# An antibody Fv against the Rep endonuclease domain of Sugarcane streak virus

The target was the endonuclease domain of replication-associated protein A from Sugarcane streak virus, a CRESS-DNA virus.

Target sequence: KHRNVNTFLTYSRCPLEPEAVGLHIWSLIAHWTPVYVLSVRETHEDGGYHIHVLAQSAKPVYTTDSGFFDIDGFHPNIQSAKSANKVRAYAMKNPVTYWERGTF

Starting Fv: VH: QVQLQQSGPRLVRPSQTLSLTCAISGDSLTEDFLEWSWIRQSPSRGLEWLGRTYYIGKWENDYAVSVKSRITVNPDTSRNQFTLQLNSVTPEDTALYYCARSYFVDDNDPFEYWGQGTLVTVSS VL: QSALTQPASVSGSPGQSITISCTGTSSDVDEYFDVSWYQQHPDKAPKVLLYDNDDRASGVSSRFSGSKSGNTASLTISGLQAEDQADYHCSSFADSITEVFGGGTKLTVL

The two are predicted to dock like this:
């Protein structure tokens, strides 16, 4: 179960582009009125990539479907951002590239 | 299983520094999204959150306004522990001190793991 | 000083239900601030019961339930048992970083 205005997603070993992931998430949460989405690629030790997404919405995103945020078979860890500032700082600690839309 | 084990002196003289240590076992201090807090309890004020440390590419702190000028919370990754230093103590700092762990994401949001408590008396 | 107000004590008999309130004393509490509840037996550290207002922590009996309406959260304990005799604390954020606790409620099971 996920119900929060701040959604934090981690796609481990995901080769997708941050923009593709971010646009997909923006679209997925349209019902709850997205306000801000940040999608960040960071390098894993083995040369693979992680994608972190912070999504903020005007209404709390609600889902009990663990696969709601799956993209092309990549299943993310789904969390809420209790402190959006800390989560954003965490996501941007070592970016390779990133994409964002909206107002944080 | 995760355990938080506290140590430190139980008697501190006024104007000195209170120092306590919280050692972590069963998990790592550096695991993602964790916050490591100090909380104290007294009959007059109940439970009172004092401050925390957490890692977001570097170690950062949040401190309660009431103690912000006197408190330092430090991680020690090599010993898998974190410490409290509270400077210039007075008898009003007499309390049962706890360390506790939480997340800054929602998965284990509350203070789910607590140390055993250390009663610190500030007296001449 | 706590921004959250709890009754100092409540009592009930075995088998009864009781409710403990936790009321914000400022307009900072809104429908998106989350309240957590802790149980504390004598000489023990607090143990989390509920978080996010009504979600039970792992291993916590369904006899414990929570709700929130406006700036007041409630912990309800049904089917009171002798071991429920303890102190109960609520907590929430006062701002984006500051945790605050209520003054605590002593529950006596008679």
């Amino acid at each position: 179960k996920h119900r929060n205005v701040n959604t934090f997603l981690t796609y481990s070993r995901c080769p997708l582009e941050p923009e593709a992931v971010g646009l997909h998430i923006w679209s997925l949460i349209a019902h709850w009125t997205p306000v801000y989405v940040l999608s960040v690629r960071e390098t894993h030790e083995d040369g693979g990539y992680h994608i972190h997404v912070l999504a903020q919405s005007a209404k709390p995103v609600y889902t009990t479907d663990s696969g709601f945020f799956d993209i092309d078979g990549f299943h993310p860890n789904i969390q809420s951002a209790k402190s959006a500032n800390k989560v954003r700082a965490y996501a941007m600690k070592n970016p390779v590239t990133y994409w964002e839309r909206g107002t944080f | 299983q995760v355990q938080l084990q506290q140590s430190g002196p139980r008697l501190v003289r006024p104007s000195q520094t209170l120092s306590l240590t919280c050692a972590i076992s069963g998990d790592s201090l550096t695991e993602d999204f964790l916050e490591w807090s100090w909380i104290r309890q007294s009959p007059s004020r109940g439970l009172e959150w004092l401050g925390r440390t957490y890692y977001i590419g570097k170690w950062e702190n949040d401190y309660a306004v009431s103690v912000k000028s006197r408190i330092t919370v430090n991680p020690d990754t090599s010993r898998n522990q974190f410490t409290l230093q509270l400077n210039s103590v007075t008898p009003e700092d007499t309390a049962l001190y706890y360390c506790a762990r939480s997340y800054f994401v929602d998965d284990n949001d509350p203070f789910e793991y607590w140390g055993q408590g250390t009663l610190v008396t500030v007296s001449s | 000083q706590s921004a959250l107000t709890q009754p100092a004590s409540v009592s009930g008999s075995p088998g009864q239900s009781i409710t403990i309130s936790c009321t914000g004393t400022s307009s900072d509490v809104d429908e998106y601030f989350d309240v957590s509840w802790y149980q504390q037996h004598p000489d023990k550290a607090p143990k989390v019961l509920l978080y996010d207002n009504d979600d039970r922590a792992s291993g916590v009996s369904s006899r414990f339930s929570g709700s929130k309406s406006g700036n007041t959260a409630s912990l309800t304990i049904s089917g009171l048992q002798a071991e429920d005799q303890a102190d109960y604390h609520c907590s929430s954020f006062a701002d984006s970083i500051t945790e605050v606790f209520g003054g605590g409620t002593k529950l006596t099971v008679l």

The site ran from target Q79 and S80 on a strand, through a loop bearing K82, into a helix presenting K86, V87 and Y90, with F8 on another strand. It thus offered positive charge, nonpolar surface and exposed backbone. Binder residues are marked heavy or light and numbered sequentially along each chain.

All structures and outcomes here came from computed predictions, not from measurements of binding. Each mutant was compared with the parent, the best design up to that point.

## Heavy CDR-H2 and CDR-H3

Heavy R52A/V105F was expected to make little difference, and the parent was kept. In CDR-H2, alanine removed a positive charge that had sat close to target K86. In CDR-H3, the valine had rested against target Q79, whereas phenylalanine also reached F8, A81 and V87 and formed a backbone hydrogen bond with A81. However, heavy F33 lost target F8 and heavy F104 lost target V87, so the new ring may simply have taken over surface that was already covered.

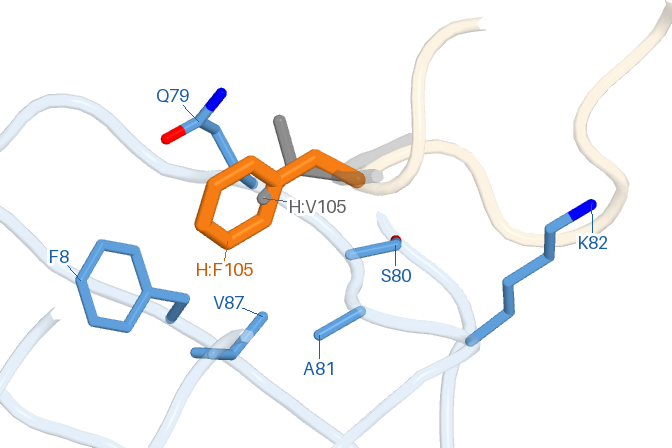
Heavy V105F, with the old side chain in gray, the new one in orange, and target residues including F8, Q79, A81 and V87 in blue. Only one of the repeated predictions is pictured each time, with dashes for its possible hydrogen bonds; only those that persist from model to model count as bonds in the text.

Heavy P110A, in CDR-H3, was expected to help, and this mutant became the parent. Neither proline nor alanine made lasting contact with the target. Elsewhere, heavy D106 gained packing and a hydrogen bond with target Q79, and heavy I56 reached target A89. Proline restricts the backbone, so its removal plausibly let the loop settle more comfortably.

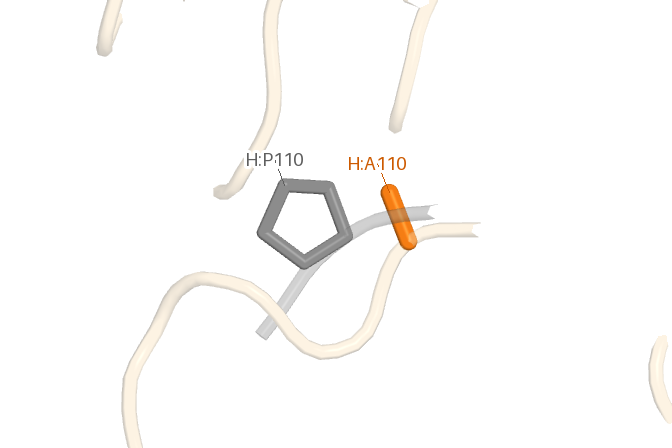
Heavy P110A, with no target residue near enough to be drawn.

## Light CDR-L2 and the middle of CDR-H3

The CDR-L2 replacement light D55E came out as neutral and was not adopted. Aspartate had no stable partner, while glutamate, longer by one methylene, formed a salt bridge with target K1. An ion pair with a mobile chain end may be worth little on its own.

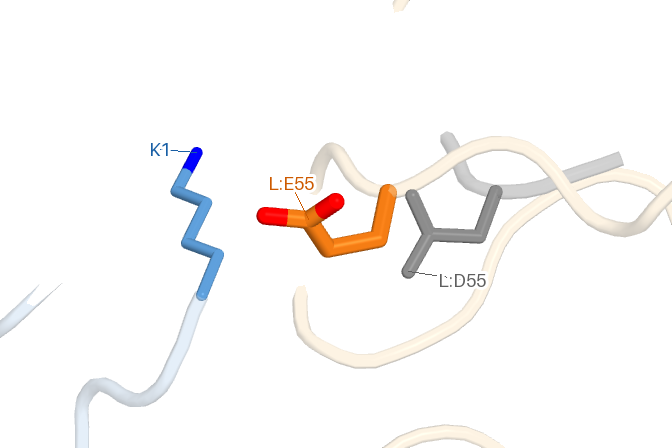
Light D55E beside target K1.

Heavy F104E was expected to hurt severely. The parent's CDR-H3 phenylalanine lay against target K86 and V87, and with glutamate no reliable arrangement of the complex emerged. Although an acid might seem suited to the nearby lysines, this position apparently favored a ring that could cover valine and the hydrocarbon stem of lysine.

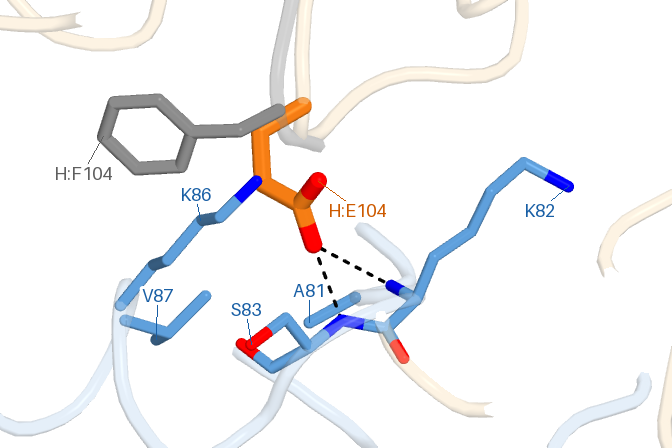
Heavy F104E with target A81, K82, S83, K86 and V87.

## Light CDR-L3 and heavy CDR-H1

Light D55E/I97D was expected to help slightly, and both replacements were carried forward. Light E55 again paired with target K1. In CDR-L3, an isoleucine without a regular partner gave way to an aspartate that hydrogen-bonded to target S83. Since light D55E alone had been neutral, the small gain probably depended on light D97, whose carboxylate suited a hydroxyl in positively charged surroundings.

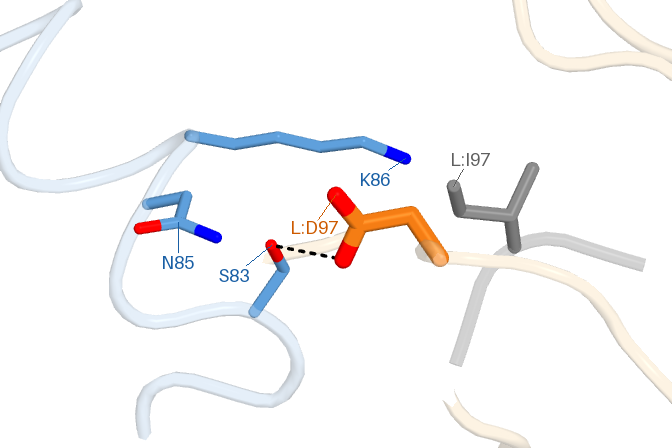
Light I97D with target S83, N85 and K86.

No net change was predicted for heavy D32L/light E99D, which was set aside. The CDR-H1 aspartate had packed against target Y90 and hydrogen-bonded to it, but leucine only grazed that residue. Shortening light E99 in CDR-L3 broke its salt bridge with target K82. Light D34 picked up that lysine, which may have offset the losses.

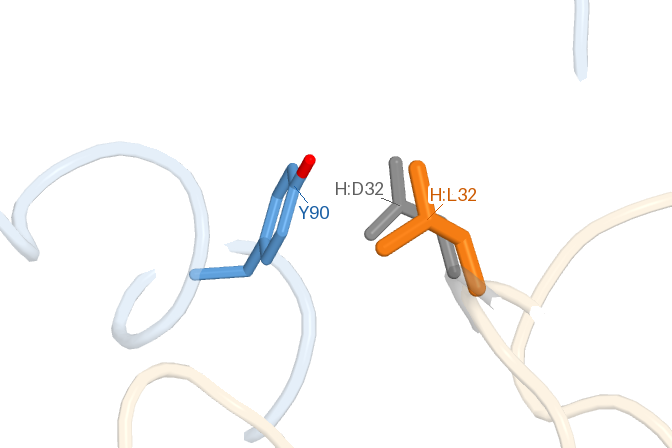
Heavy D32L next to target Y90.

The mutant heavy F33V/light D97N was expected to hurt greatly. In the parent, heavy F33 of CDR-H1 spanned target F8 and Y90, and light D97 bonded to target S83; the mutant could not be placed with confidence. Valine was probably too short to bridge the two rings, but asparagine also removed a charge, and the two effects could not be separated.

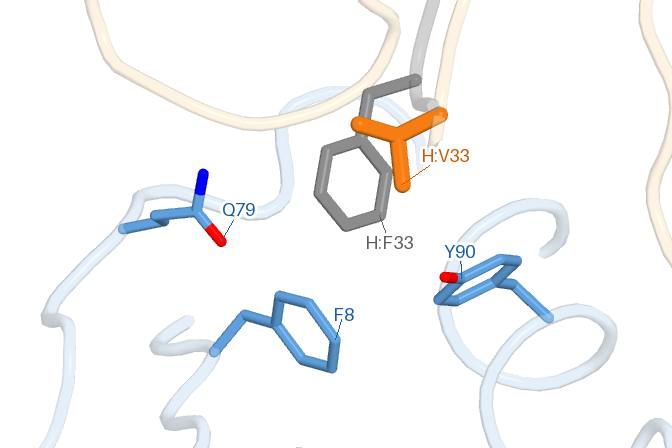
Heavy F33V with target F8, Q79 and Y90.

## Around target K82 and K86

Heavy F104D/D109W was expected to hurt, though with some doubt, and was not kept. Aspartate at heavy 104 retained the backbone hydrogen bond to target K82, added bonds to the backbone of K82 and S83, and formed a salt bridge with K86, but it gave up V87. Heavy D109 had touched only target K82, whereas tryptophan spread across N4, S80, A81 and K82. The Fv shifted, and heavy F33 lost target F8. The added contacts seemingly did not repay the disturbed packing.

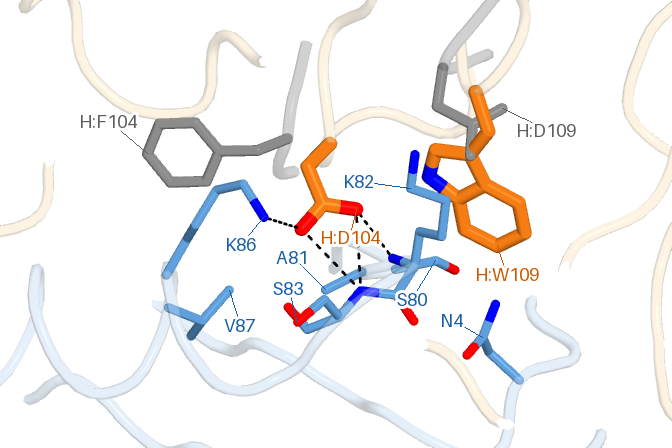
Heavy F104D/D109W among target residues including N4, K82, S83, K86 and V87.

Heavy E35Y, in CDR-H1, was expected to hurt badly. The glutamate had formed salt bridges with both target K82 and K86, and the tyrosine mutant yielded no convincing complex. Loss of the countercharge, the bulk of the ring, or both could have been responsible.

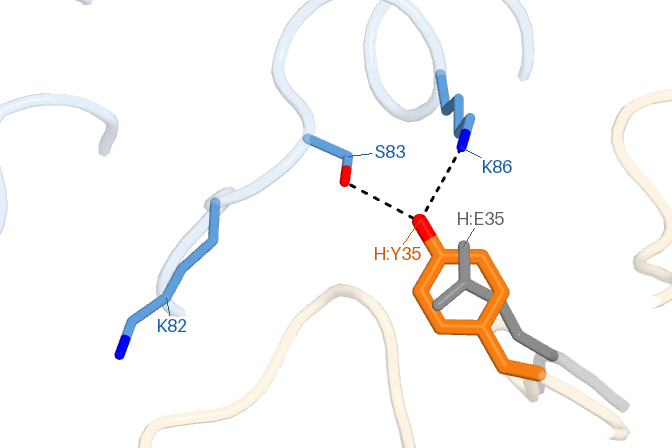
Heavy E35Y with target K82, S83 and K86.

Together, heavy D109A/light F93Y were expected to help, and they defined the new parent. Alanine relinquished the aspartate's contact with target K82. In CDR-L3, phenylalanine had touched only that lysine, while tyrosine also lay against target S83 and hydrogen-bonded to K86. New backbone hydrogen bonds joined heavy Y103 to target K82 and heavy F104 to target S83. The hydroxyl added a polar contact without sacrificing the ring, and alanine may have let CDR-H3 approach more closely, but neither replacement was tested alone.

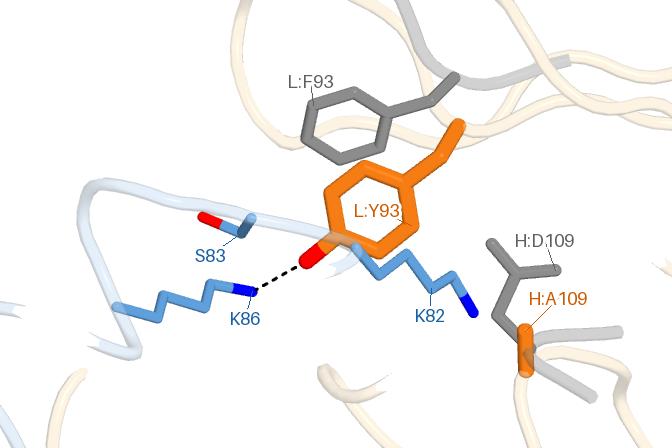
Heavy D109A/light F93Y with target K82, S83 and K86.

## Light CDR-L1 and the strand at target S80

Light Y32D, in CDR-L1, was expected neither to help nor to hurt, so tyrosine stayed. Its ring had rested on target P60, whereas aspartate merely brushed target V5. Heavy D107 gained contact with target Q79, while the salt bridge to target K1 and the backbone bond to target S83 disappeared, in what appeared to be an even exchange.

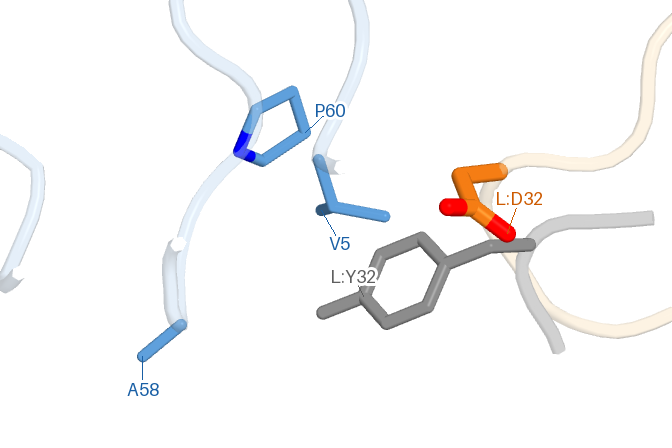
Light Y32D with target V5, A58 and P60.

Heavy D106G left the prediction essentially unchanged and was not retained. Aspartate and glycine made the same backbone-to-backbone hydrogen bond with target S80. Such a bond needs no side chain, which probably explained the tolerance of this CDR-H3 position.

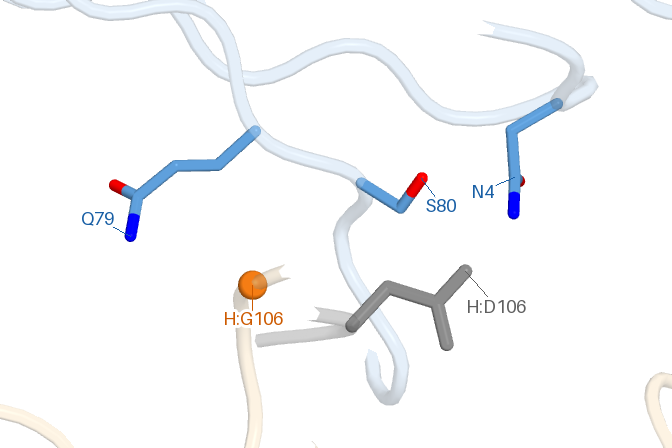
Heavy D106G with target N4, Q79 and S80.

Light D34L was tentatively expected to hurt, and the parent stood. Both side chains at this CDR-L1 position only skimmed target N4, so the direct contacts did not explain the result. The backbone bond from heavy F104 to target S83 was lost, but it had also been lost in the two preceding neutral mutants.

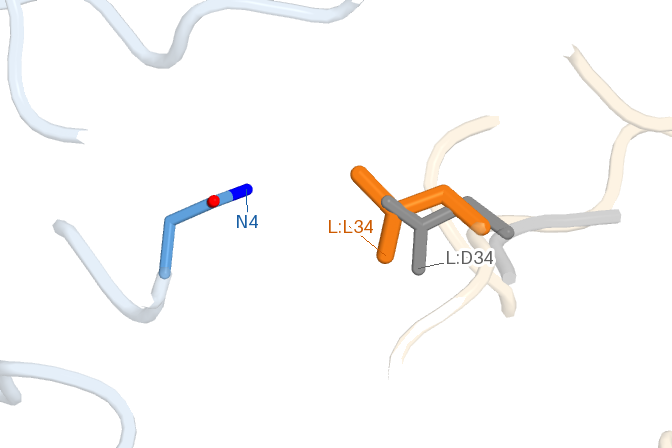
Light D34L near target N4.

## The start of the target helix

Light E55W/Y93Q was expected to hurt. Tryptophan abandoned the salt bridge to target K1 and found no other stable partner. Glutamine still touched target K82 but lacked the tyrosine's packing against S83 and hydrogen bond to K86, and heavy Y103 lost its backbone bond to target K82. Because the K1 bridge had mattered little earlier, loss of light Y93 seemed the likelier cause, although a cost from tryptophan could not be excluded.

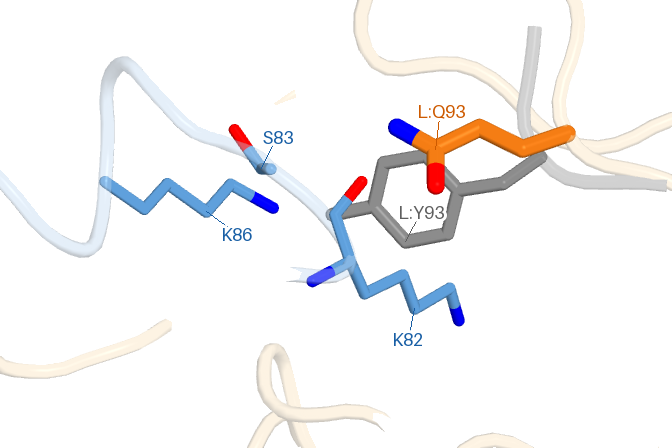
Light Y93Q with target K82, S83 and K86.

For heavy F104Q/light Y93D, the expected harm was large. The parent's two rings had together covered target K82, S83, K86, V87 and Y90, and with smaller polar residues no dependable binding geometry was predicted. The blame could not be divided, but the result agreed with the earlier mutants that lacked either ring.

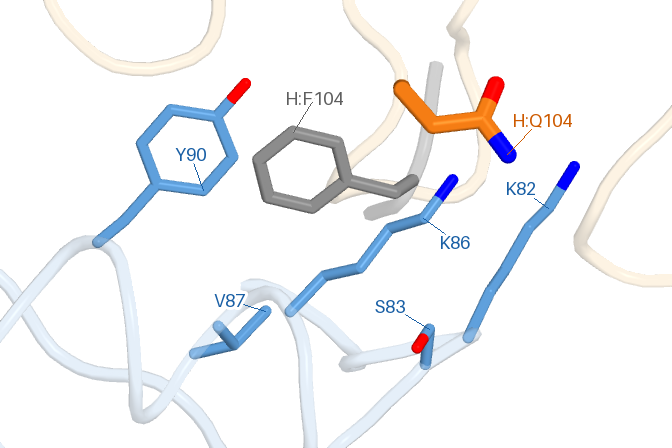
Heavy F104Q with target K82, S83, K86, V87 and Y90.

Heavy R52E/D107L was expected to have no appreciable effect and was not taken up. Glutamate turned the like-charge encounter with target K86 into a salt bridge, while neither residue at heavy 107 in CDR-H3 engaged the target consistently. Light Y93 lost its hydrogen bond to target K86 and light D97 its packing there, suggesting that the lysine had merely changed partners.

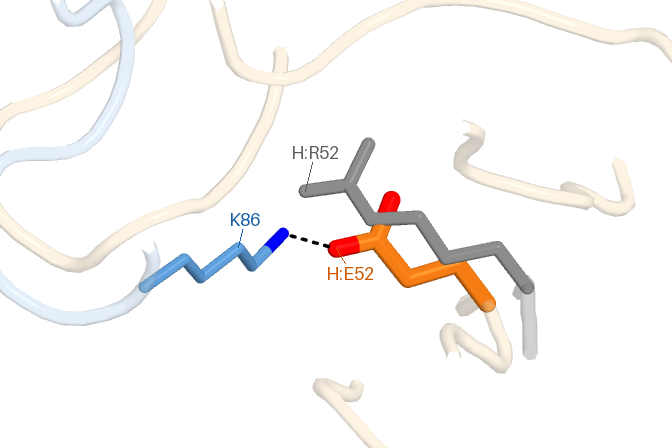
Heavy R52E beside target K86.

## The interface as a whole

The best design carried heavy D109A/P110A and light D55E/F93Y/I97D. Together these replacements were expected to help greatly relative to the starting Fv, although the modelled interface was only moderately certain.

Final Fv: VH: QVQLQQSGPRLVRPSQTLSLTCAISGDSLTEDFLEWSWIRQSPSRGLEWLGRTYYIGKWENDYAVSVKSRITVNPDTSRNQFTLQLNSVTPEDTALYYCARSYFVDDNAAFEYWGQGTLVTVSS VL: QSALTQPASVSGSPGQSITISCTGTSSDVDEYFDVSWYQQHPDKAPKVLLYDNDERASGVSSRFSGSKSGNTASLTISGLQAEDQADYHCSSYADSDTEVFGGGTKLTVL

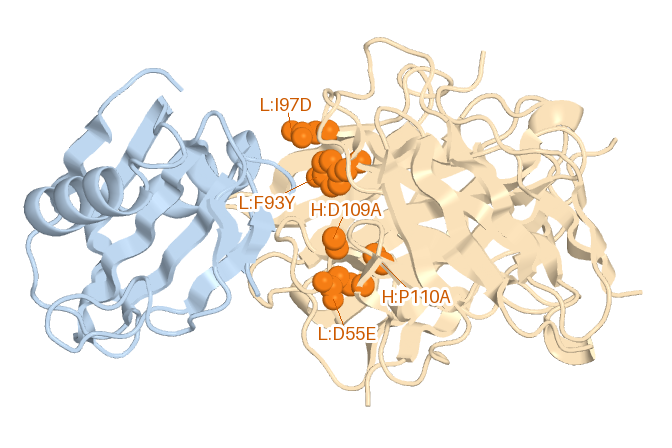
The final complex, with the target in pale blue, the binder in pale orange, and side chains that differ from the start as orange spheres.

The predictions favored an aromatic core: heavy F104 against target K86, V87 and Y90, heavy F33 across target F8 and Y90, and light Y93 along target K82, S83 and K86. Of these, only heavy F104 was tested by a single replacement. They also favored an acid at heavy 35 facing the lysines and, more modestly, aspartate at light 97 beside target S83. In CDR-H3, which paired with the target backbone, alanine was preferred to proline at heavy 110, and alanine at heavy 109 accompanied a further gain.

The changes to avoid were exchanging the core rings for small or polar side chains, putting tyrosine in place of heavy E35 and, less certainly, leucine in place of light D34. Heavy 52, heavy 106 and light 32 tolerated the replacements tried, and extra salt bridges brought no evident predicted benefit by themselves.